Biochemist: The target is a chalcone isomerase domain-containing protein from Halieaceae.

Target sequence: MYRYLASVILAALLAAATQASDNLEMVGEARLSVMFWSVYDSRLYSEDGRYDPGQRPLRLEIEYLRDISASALVDRTGEEWDHLNLNHEGSQAWLEELRGLWPDVTKNDVLALDLDEQNRSTFLLNGEPLGVIEDPAFGEHFLAIWLSPDTSRPALRRALIGSL

Starting minibinder sequence: SKNYTEEEIEKQLEMLRELLKKFLEENPDDYDEIRWVLTDIRYLIKFEYNEEQQKRFIKMVKEVLEEYGFDEFAYIFDNN

This is the structural model for those sequences.
Amino acid sequence: MYRYLASVILAALLAAATQASDNLEMVGEARLSVMFWSVYDSRLYSEDGRYDPGQRPLRLEIEYLRDISASALVDRTGEEWDHLNLNHEGSQAWLEELRGLWPDVTKNDVLALDLDEQNRSTFLLNGEPLGVIEDPAFGEHFLAIWLSPDTSRPALRRALIGSL
Amino acid sequence: SKNYTEEEIEKQLEMLRELLKKFLEENPDDYDEIRWVLTDIRYLIKFEYNEEQQKRFIKMVKEVLEEYGFDEFAYIFDNN
Repeated sequence: MYRYLASVILAALLAAATQASDNLEMVGEARLSVMFWSVYDSRLYSEDGRYDPGQRPLRLEIEYLRDISASALVDRTGEEWDHLNLNHEGSQAWLEELRGLWPDVTKNDVLALDLDEQNRSTFLLNGEPLGVIEDPAFGEHFLAIWLSPDTSRPALRRALIGSL
Repeated sequence: SKNYTEEEIEKQLEMLRELLKKFLEENPDDYDEIRWVLTDIRYLIKFEYNEEQQKRFIKMVKEVLEEYGFDEFAYIFDNN
């Protein structure tokens, strides 16, 4: 009962937070599955429901369908940045910052990133602010994991940006 | 939670074997995609199963990789 109501309340709180900053509209959504494992549902939001690179504000929501440790989330982030050739001294510092910021996630947790007009990155867990990464380069690097033309998951990207 | 019975583990091993074989047959030349999918499989094996079950899954994946000529990717499952 509480978990079911928390899911409904979380959606309302996320919508309310979106309404407080801007009236964000869904651009697209996609499920990441690996073999028979469903891993997460992702959703991308923008002011007009369209994807335009560089347009802000932008929100990415990841709703986990399985339990994943914080260390695994950070390790995978580093591997995705390696794939994109986004290695520089700043990226290692960002991974360490994420180790201090991200908790373990459990099934039905929503980890969201809000990227504002100053390119500040706010992470939220189930609508609750986890922290802000002020470096304007971080958000673009992080979103590139899903939104770069060179993403490891081109089908996921197409669905997220509304290009189905 | 992840408390699988032995019957459930055997079923999941067989499902992964068949899906992995199909994936490799359908994507024989896309080495970047193969690497990324195998990396994802490694993470899911680590989080979904206990150590004994992980060893069984890793052994099966390495056998499929060798059968299909992709044993160069077996290193992905080292150091788990």

Structural biologist: All structures and outcomes here are computed predictions, plausible but unconfirmed by measurement.

Biochemist: What does the binder mutation p.Phe47Ala do in the first round?

Structural biologist: Predicted binding is essentially unchanged, so the starting sequence remains the working design. Alanine gives up helix 2 packing against target Ile68 and Ala72, and binder Tyr49 loses its hydrogen bond to target Trp37. Those contacts seem dispensable.

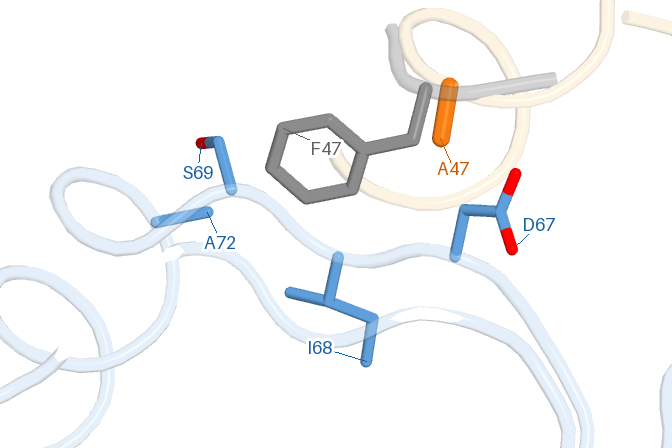
Mutation p.Phe47Ala near target Ile68 and Ala72, with the old side chain gray, the new orange and target residues blue. In every panel, a dashed line is a polar contact in that particular model; the discussion ignores those that don't recur across predictions.

Biochemist: And p.Ile41Val, also in helix 2?

Structural biologist: It is predicted to be tolerated, without gain, and is not kept. Valine is smaller but still hydrophobic, and reaches the same target residues, Met35 and Trp37.

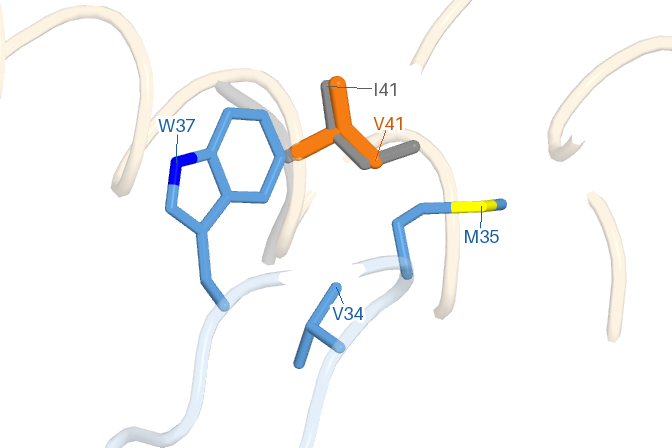
Mutation p.Ile41Val beside target Val34, Met35 and Trp37.

Biochemist: What about p.Leu19Gln + p.Arg35Lys?

Structural biologist: The pair is predicted to boost binding and enters the working design. In helix 1, Gln19 preserves leucine's packing against target loop residues Met35 and Phe36, while its amide adds a hydrogen bond to the Phe36 backbone. Binder position 35 makes no lasting contact either way, so that bond is the likelier cause, though neither mutation is tested alone.

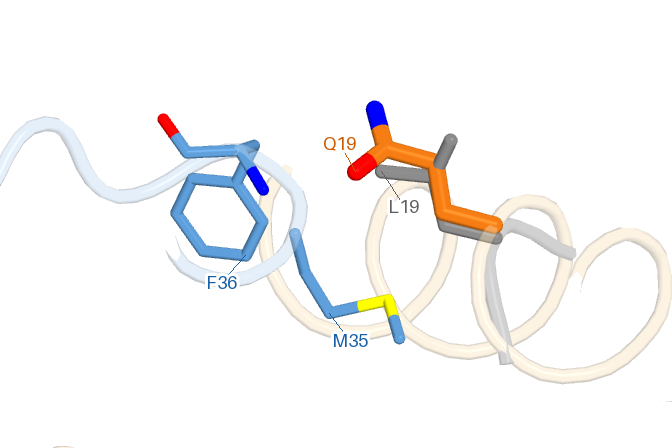
Mutation p.Leu19Gln beside target Met35 and Phe36.

Biochemist: Does p.Glu52Lys matter?

Structural biologist: It comes out level in the prediction and is left out. Neither side chain at this helix 3 position engages the target.

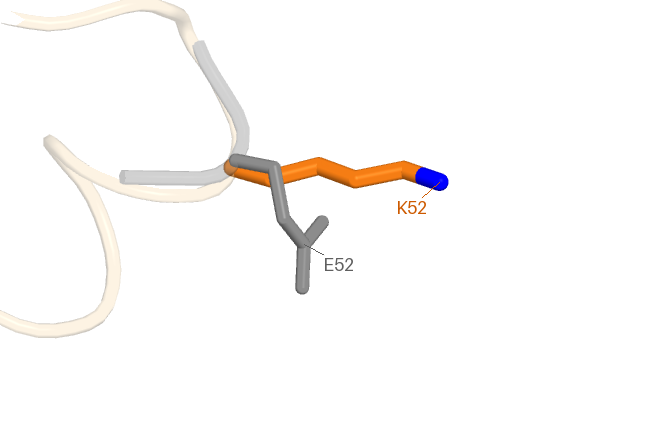
Mutation p.Glu52Lys, with no target residue near enough to draw.

Biochemist: How does p.Trp36Gln + p.Tyr43Ile + p.Phe47Leu + p.Glu51Lys fare?

Structural biologist: Predicted binding is about unchanged, and the working design stands. Binder Trp36 and Tyr43 lose hydrogen bonds to target His83 and Glu79 respectively, and Phe47's contact with target Ala72 goes. Their replacements only graze the target, and position 51 stays uninvolved. Apparently these aromatic rings are not essential.

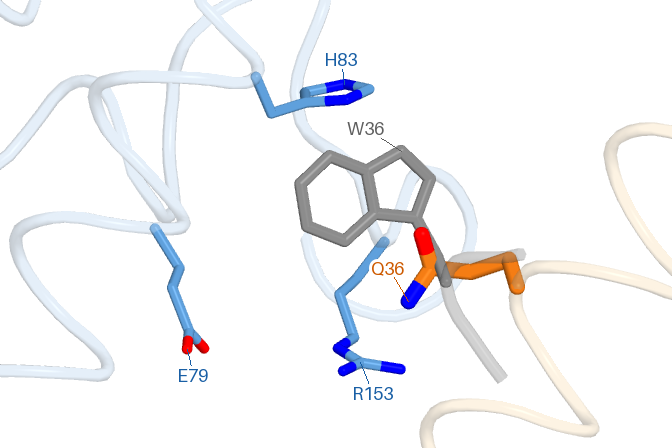
Mutation p.Trp36Gln near target Glu79, His83 and Arg153.

Biochemist: And p.Leu16Met + p.Phe23Tyr + p.Ile41Met + p.Leu44Asn?

Structural biologist: The calculation strongly disfavors this set, so it is dropped. The original residues together cover the target's hydrophobic Val34 to Trp37 stretch and Val39. Polar asparagine may suit that surface poorly, but the mutant cannot be placed reliably, leaving its contacts unknown.

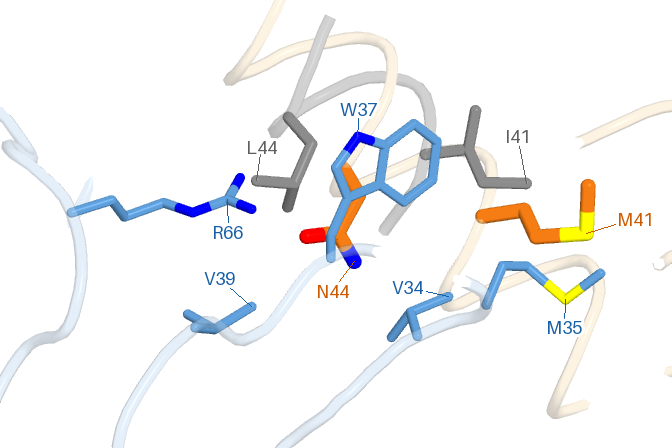
Mutations p.Leu44Asn + p.Ile41Met near target Val34, Met35, Trp37 and Val39.

Biochemist: What happens with p.Gln12Met + p.Leu44Phe?

Structural biologist: Predicted binding is greatly reduced, and neither is kept. Position 12 still touches target Phe36. Phe44 retains leucine's contacts with target Val34, Trp37 and Val39 and also reaches Arg66, which loses its packing with binder Glu48. The ring may be too bulky here.

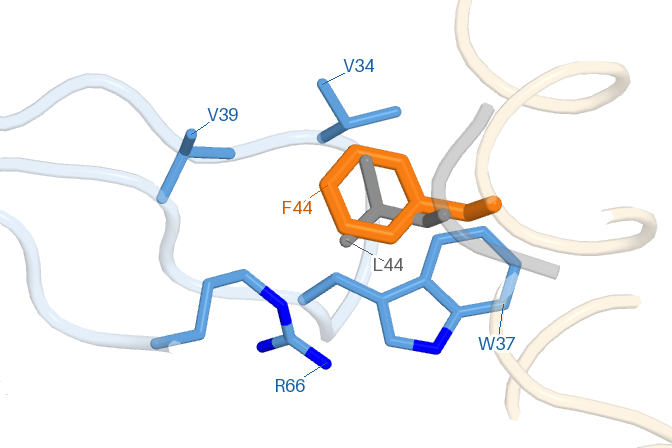
Mutation p.Leu44Phe among target Val34, Trp37, Val39 and Arg66.

Biochemist: How about p.Gln12His + p.Trp36Pro + p.Thr39Leu + p.Glu66Lys?

Structural biologist: This comes out ahead in the prediction and becomes the working design. Leu39 lies against target Arg76 and Glu79, which threonine only brushes, plausibly using their hydrocarbon stems. Pro36 trades tryptophan's contacts with target Glu79 and His83 for Ser152, and binder Phe47 gains target Ser69. His12 stays on target Phe36, and binder Lys66 makes no stable contact. No single mutation can take the credit.

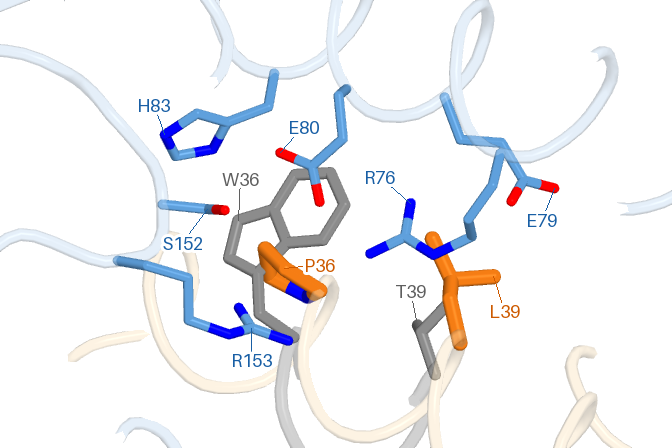
Mutations p.Trp36Pro + p.Thr39Leu near target Arg76, Glu79, His83 and Ser152.

Biochemist: What does p.Glu52Lys do in this new background?

Structural biologist: Again predicted binding is effectively unchanged, and glutamate stays. The position still lies outside the interface.

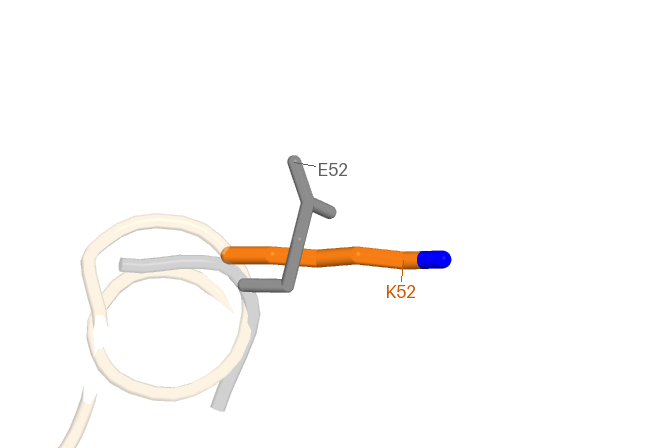
Mutation p.Glu52Lys, with no target residue within drawing range.

Biochemist: And p.Tyr43Met?

Structural biologist: It is favored by the calculation and joins the working design. Methionine forfeits the hydrogen bond to target Glu79, keeps Ala72 and Arg76, and adds Ile68. A flexible, nonpolar chain probably fits this patch better than a rigid ring.

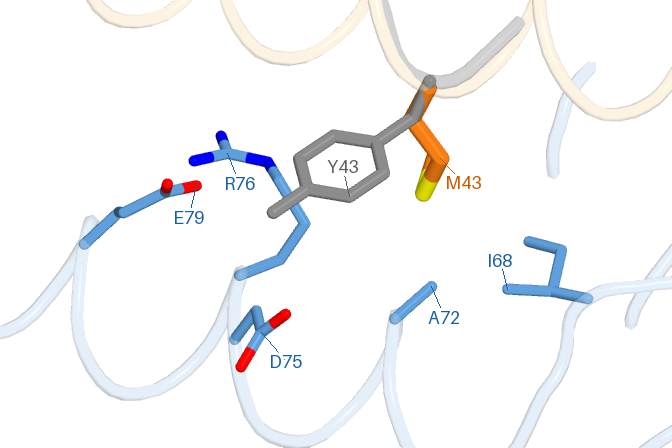
Mutation p.Tyr43Met among target Ile68, Ala72, Arg76 and Glu79.

Biochemist: What comes of p.Glu33Phe?

Structural biologist: The prediction is a near tie, so it is not adopted. Phenylalanine reaches target Ser152 where glutamate has no regular partner, but an added contact need not bring a benefit.

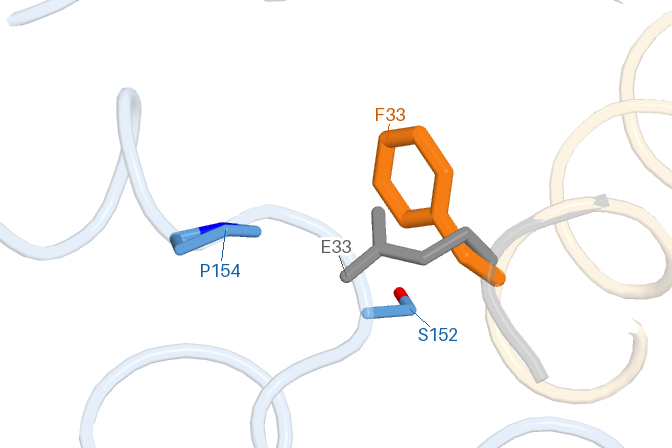
Mutation p.Glu33Phe near target Ser152 and Pro154.

Biochemist: And the round with p.Glu33Ala + p.Pro36Glu + p.Ile45Leu + p.Phe47Tyr?

Structural biologist: It comes out behind in the prediction and is set aside. Glu36 keeps proline's packing and forms a salt bridge with target Arg76, but sits near target Glu80, where repulsion may offset that gain. Leu45 contacts target Trp37 more fully, Tyr47 keeps phenylalanine's partners, and Ala33 has none. The cause is not isolated.

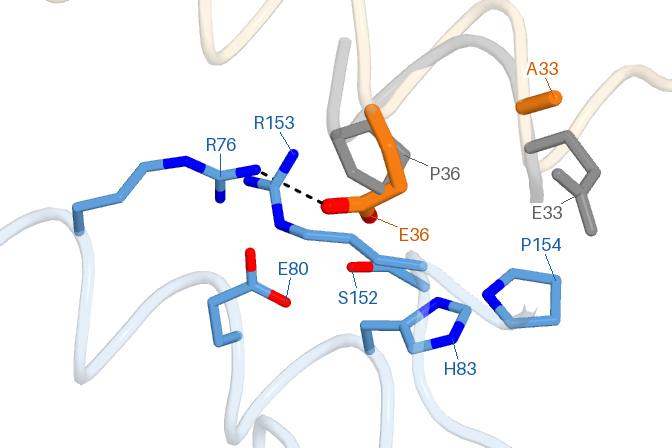
Mutations p.Pro36Glu + p.Glu33Ala near target Arg76, Glu80, His83 and Ser152.

Biochemist: What about p.Asp40Gly + p.Glu48Thr?

Structural biologist: They are predicted to be very damaging and are discarded. Glycine removes Asp40's salt bridges to target Arg76 and Arg153, while Thr48 replaces the bridge to target Arg66 with a hydrogen bond. Binder Leu39 and Met43 also lose packing. Lost charge pairing is a likely reason, and glycine may loosen the helix too.

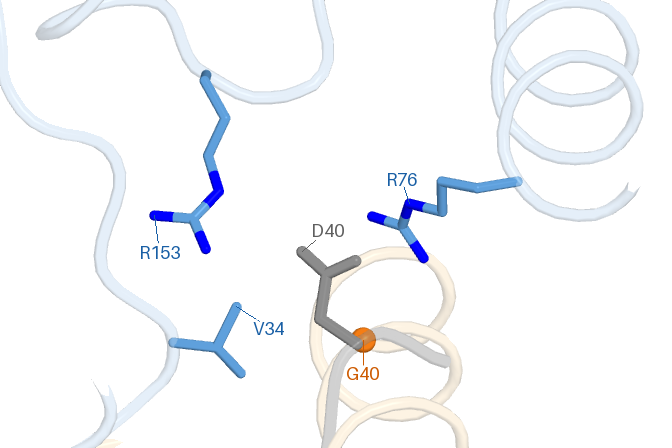
Mutation p.Asp40Gly near target Val34, Arg76 and Arg153.

Biochemist: How does p.Leu20Ile + p.Arg42Ser + p.Leu44Glu + p.Phe47Val compare?

Structural biologist: It falls far behind in the prediction, leaving the working design intact. Glu44 pairs with target Arg66 but loses Val39 and puts charge against Val34 and Trp37, probably at a cost. Ser42 gives up arginine's salt bridge to target Glu79. Val47 shifts from target Ser69 and Ala72 to Arg66, while position 20 remains marginal.

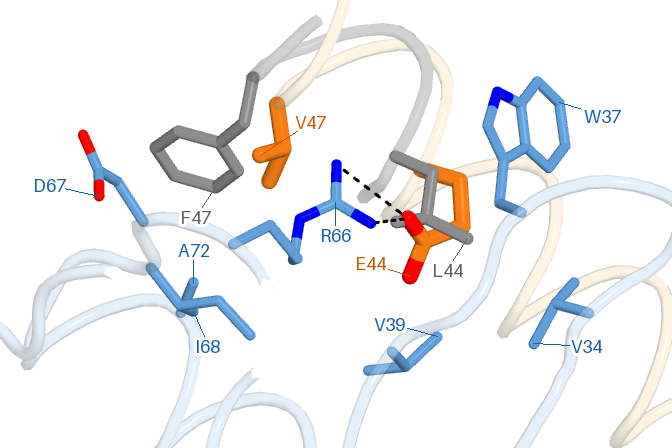
Mutations p.Leu44Glu + p.Phe47Val near target Val34, Trp37, Arg66 and Ala72.

Biochemist: And p.Leu44Val + p.Tyr49Val?

Structural biologist: These are predicted to diminish binding and are not retained. The shorter Val44 misses target Val39, and both binder loop position 49 and Ile41 lose target Trp37. Thinner hydrophobic coverage could explain it.

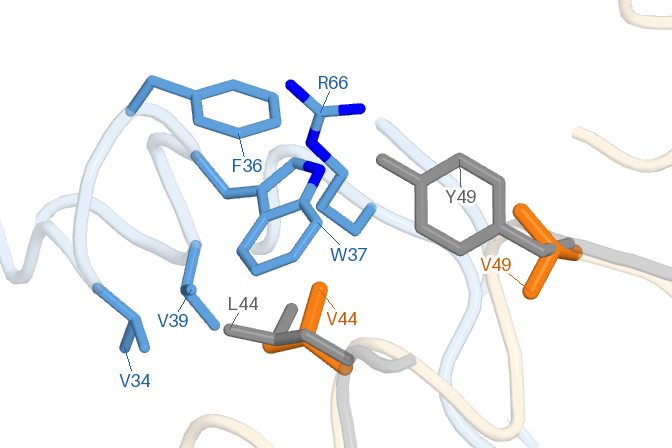
Mutations p.Leu44Val + p.Tyr49Val near target Val34, Trp37 and Val39.

Biochemist: What does p.Gln19Glu + p.Met43Phe give?

Structural biologist: Predicted binding is sharply reduced, so both are dropped. Glu19, lacking glutamine's amide donor, loses the hydrogen bond and packing with target Phe36. Phe43 keeps methionine's partners, but binder Leu39 leaves target Arg76 and Glu79, perhaps displaced by the ring.

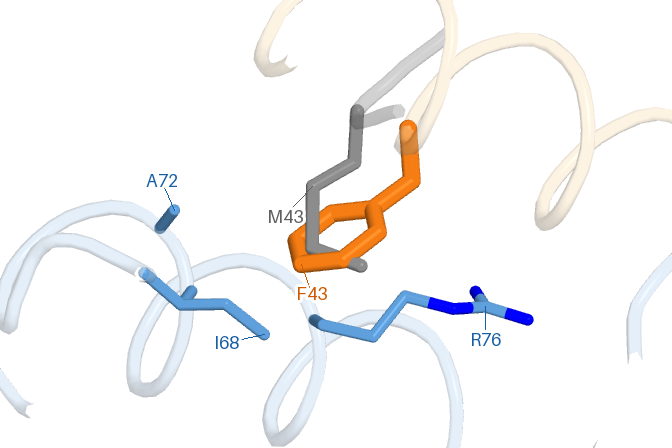
Mutation p.Met43Phe beside target Ile68, Ala72 and Arg76.

Biochemist: And p.Gln19Tyr + p.Ile41Met + p.Met43Trp + p.Leu44Met?

Structural biologist: This set is heavily disfavored by the calculation and is not kept. Trp43 adds target Val39 and a hydrogen bond to the Ala72 backbone, and Met44 keeps leucine's partners. However, Tyr19 loses target Phe36, Met41 loses target Trp37, and binder Phe23 and Leu39 lose their packing. The losses seem to outweigh the gains.

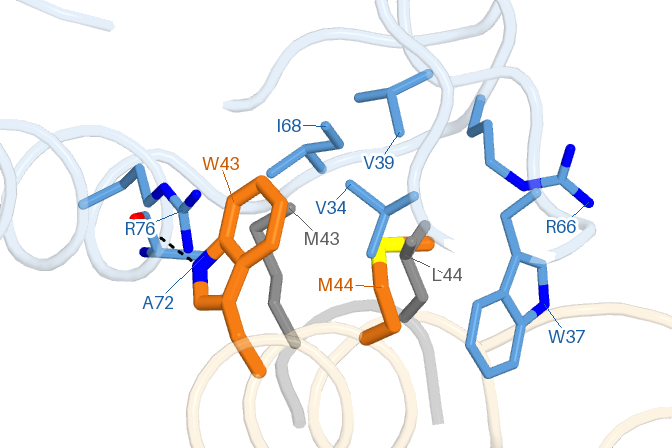
Mutations p.Met43Trp + p.Leu44Met near target Trp37, Val39, Ile68 and Ala72.

Biochemist: What about p.His12Tyr + p.Leu16Ile + p.Ile41Thr + p.Tyr49Phe?

Structural biologist: It is predicted to diminish binding greatly, and the working design holds. Positions 12, 16 and 49 keep their partners, with Ile16 adding target Phe36. Yet the smaller, polar Thr41 only skims target Met35 and Trp37, and binder Phe23 loses that methionine. This may be the cost, despite new contacts from binder Ile45 and Glu48 to target Trp37.

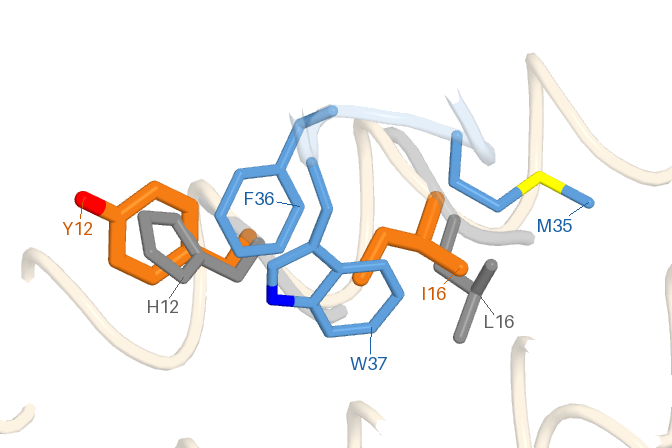
Mutations p.Leu16Ile + p.His12Tyr beside target Met35, Phe36 and Trp37.

Biochemist: Which design is best overall?

Structural biologist: The one carrying p.Gln12His + p.Leu19Gln + p.Arg35Lys + p.Trp36Pro + p.Thr39Leu + p.Tyr43Met + p.Glu66Lys. It comes out far ahead of the start in the prediction, with a confidently modelled interface.

Final sequence: SKNYTEEEIEKHLEMLREQLKKFLEENPDDYDEIKPVLLDIRMLIKFEYNEEQQKRFIKMVKEVLKEYGFDEFAYIFDNN

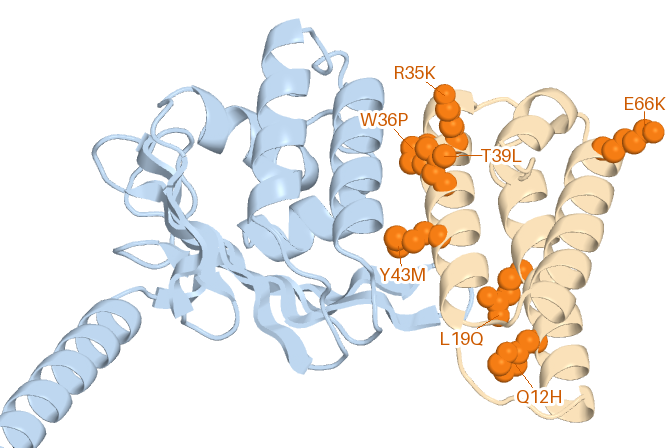
The final complex, with the target pale blue, the binder pale orange and side chains that differ from the start as orange spheres.

Biochemist: So what does this target want from a binder?

Structural biologist: The predictions favor close hydrophobic cover of target Val34, Met35, Phe36, Trp37 and Val39, supplied by binder Met15, Leu16, Phe23, Ile41, Leu44 and Tyr49, with His12 alongside. Valine also serves at 41. Every replacement of Leu44 comes out behind, though always in company with other mutations. Binder Gln19 adds a hydrogen bond donor for the target's loop backbone.

They also favor complementary charges: binder Asp40 facing target Arg76 and Arg153, Glu48 facing target Arg66, and Arg42 facing target Glu79. Against the target's helix, nonaromatic side chains do well. Binder Met43 is the only gain shown by a lone mutation, while Leu39 and Pro36 arrive within a favored group. Binder positions 33, 47 and 52 appear permissive.

The combined mutations suggest avoiding bulky, shortened or polar residues at binder position 44, threonine at 41, large rings at 43, an acid beside target Glu80, and loss of the Gln19 amide or the salt bridges.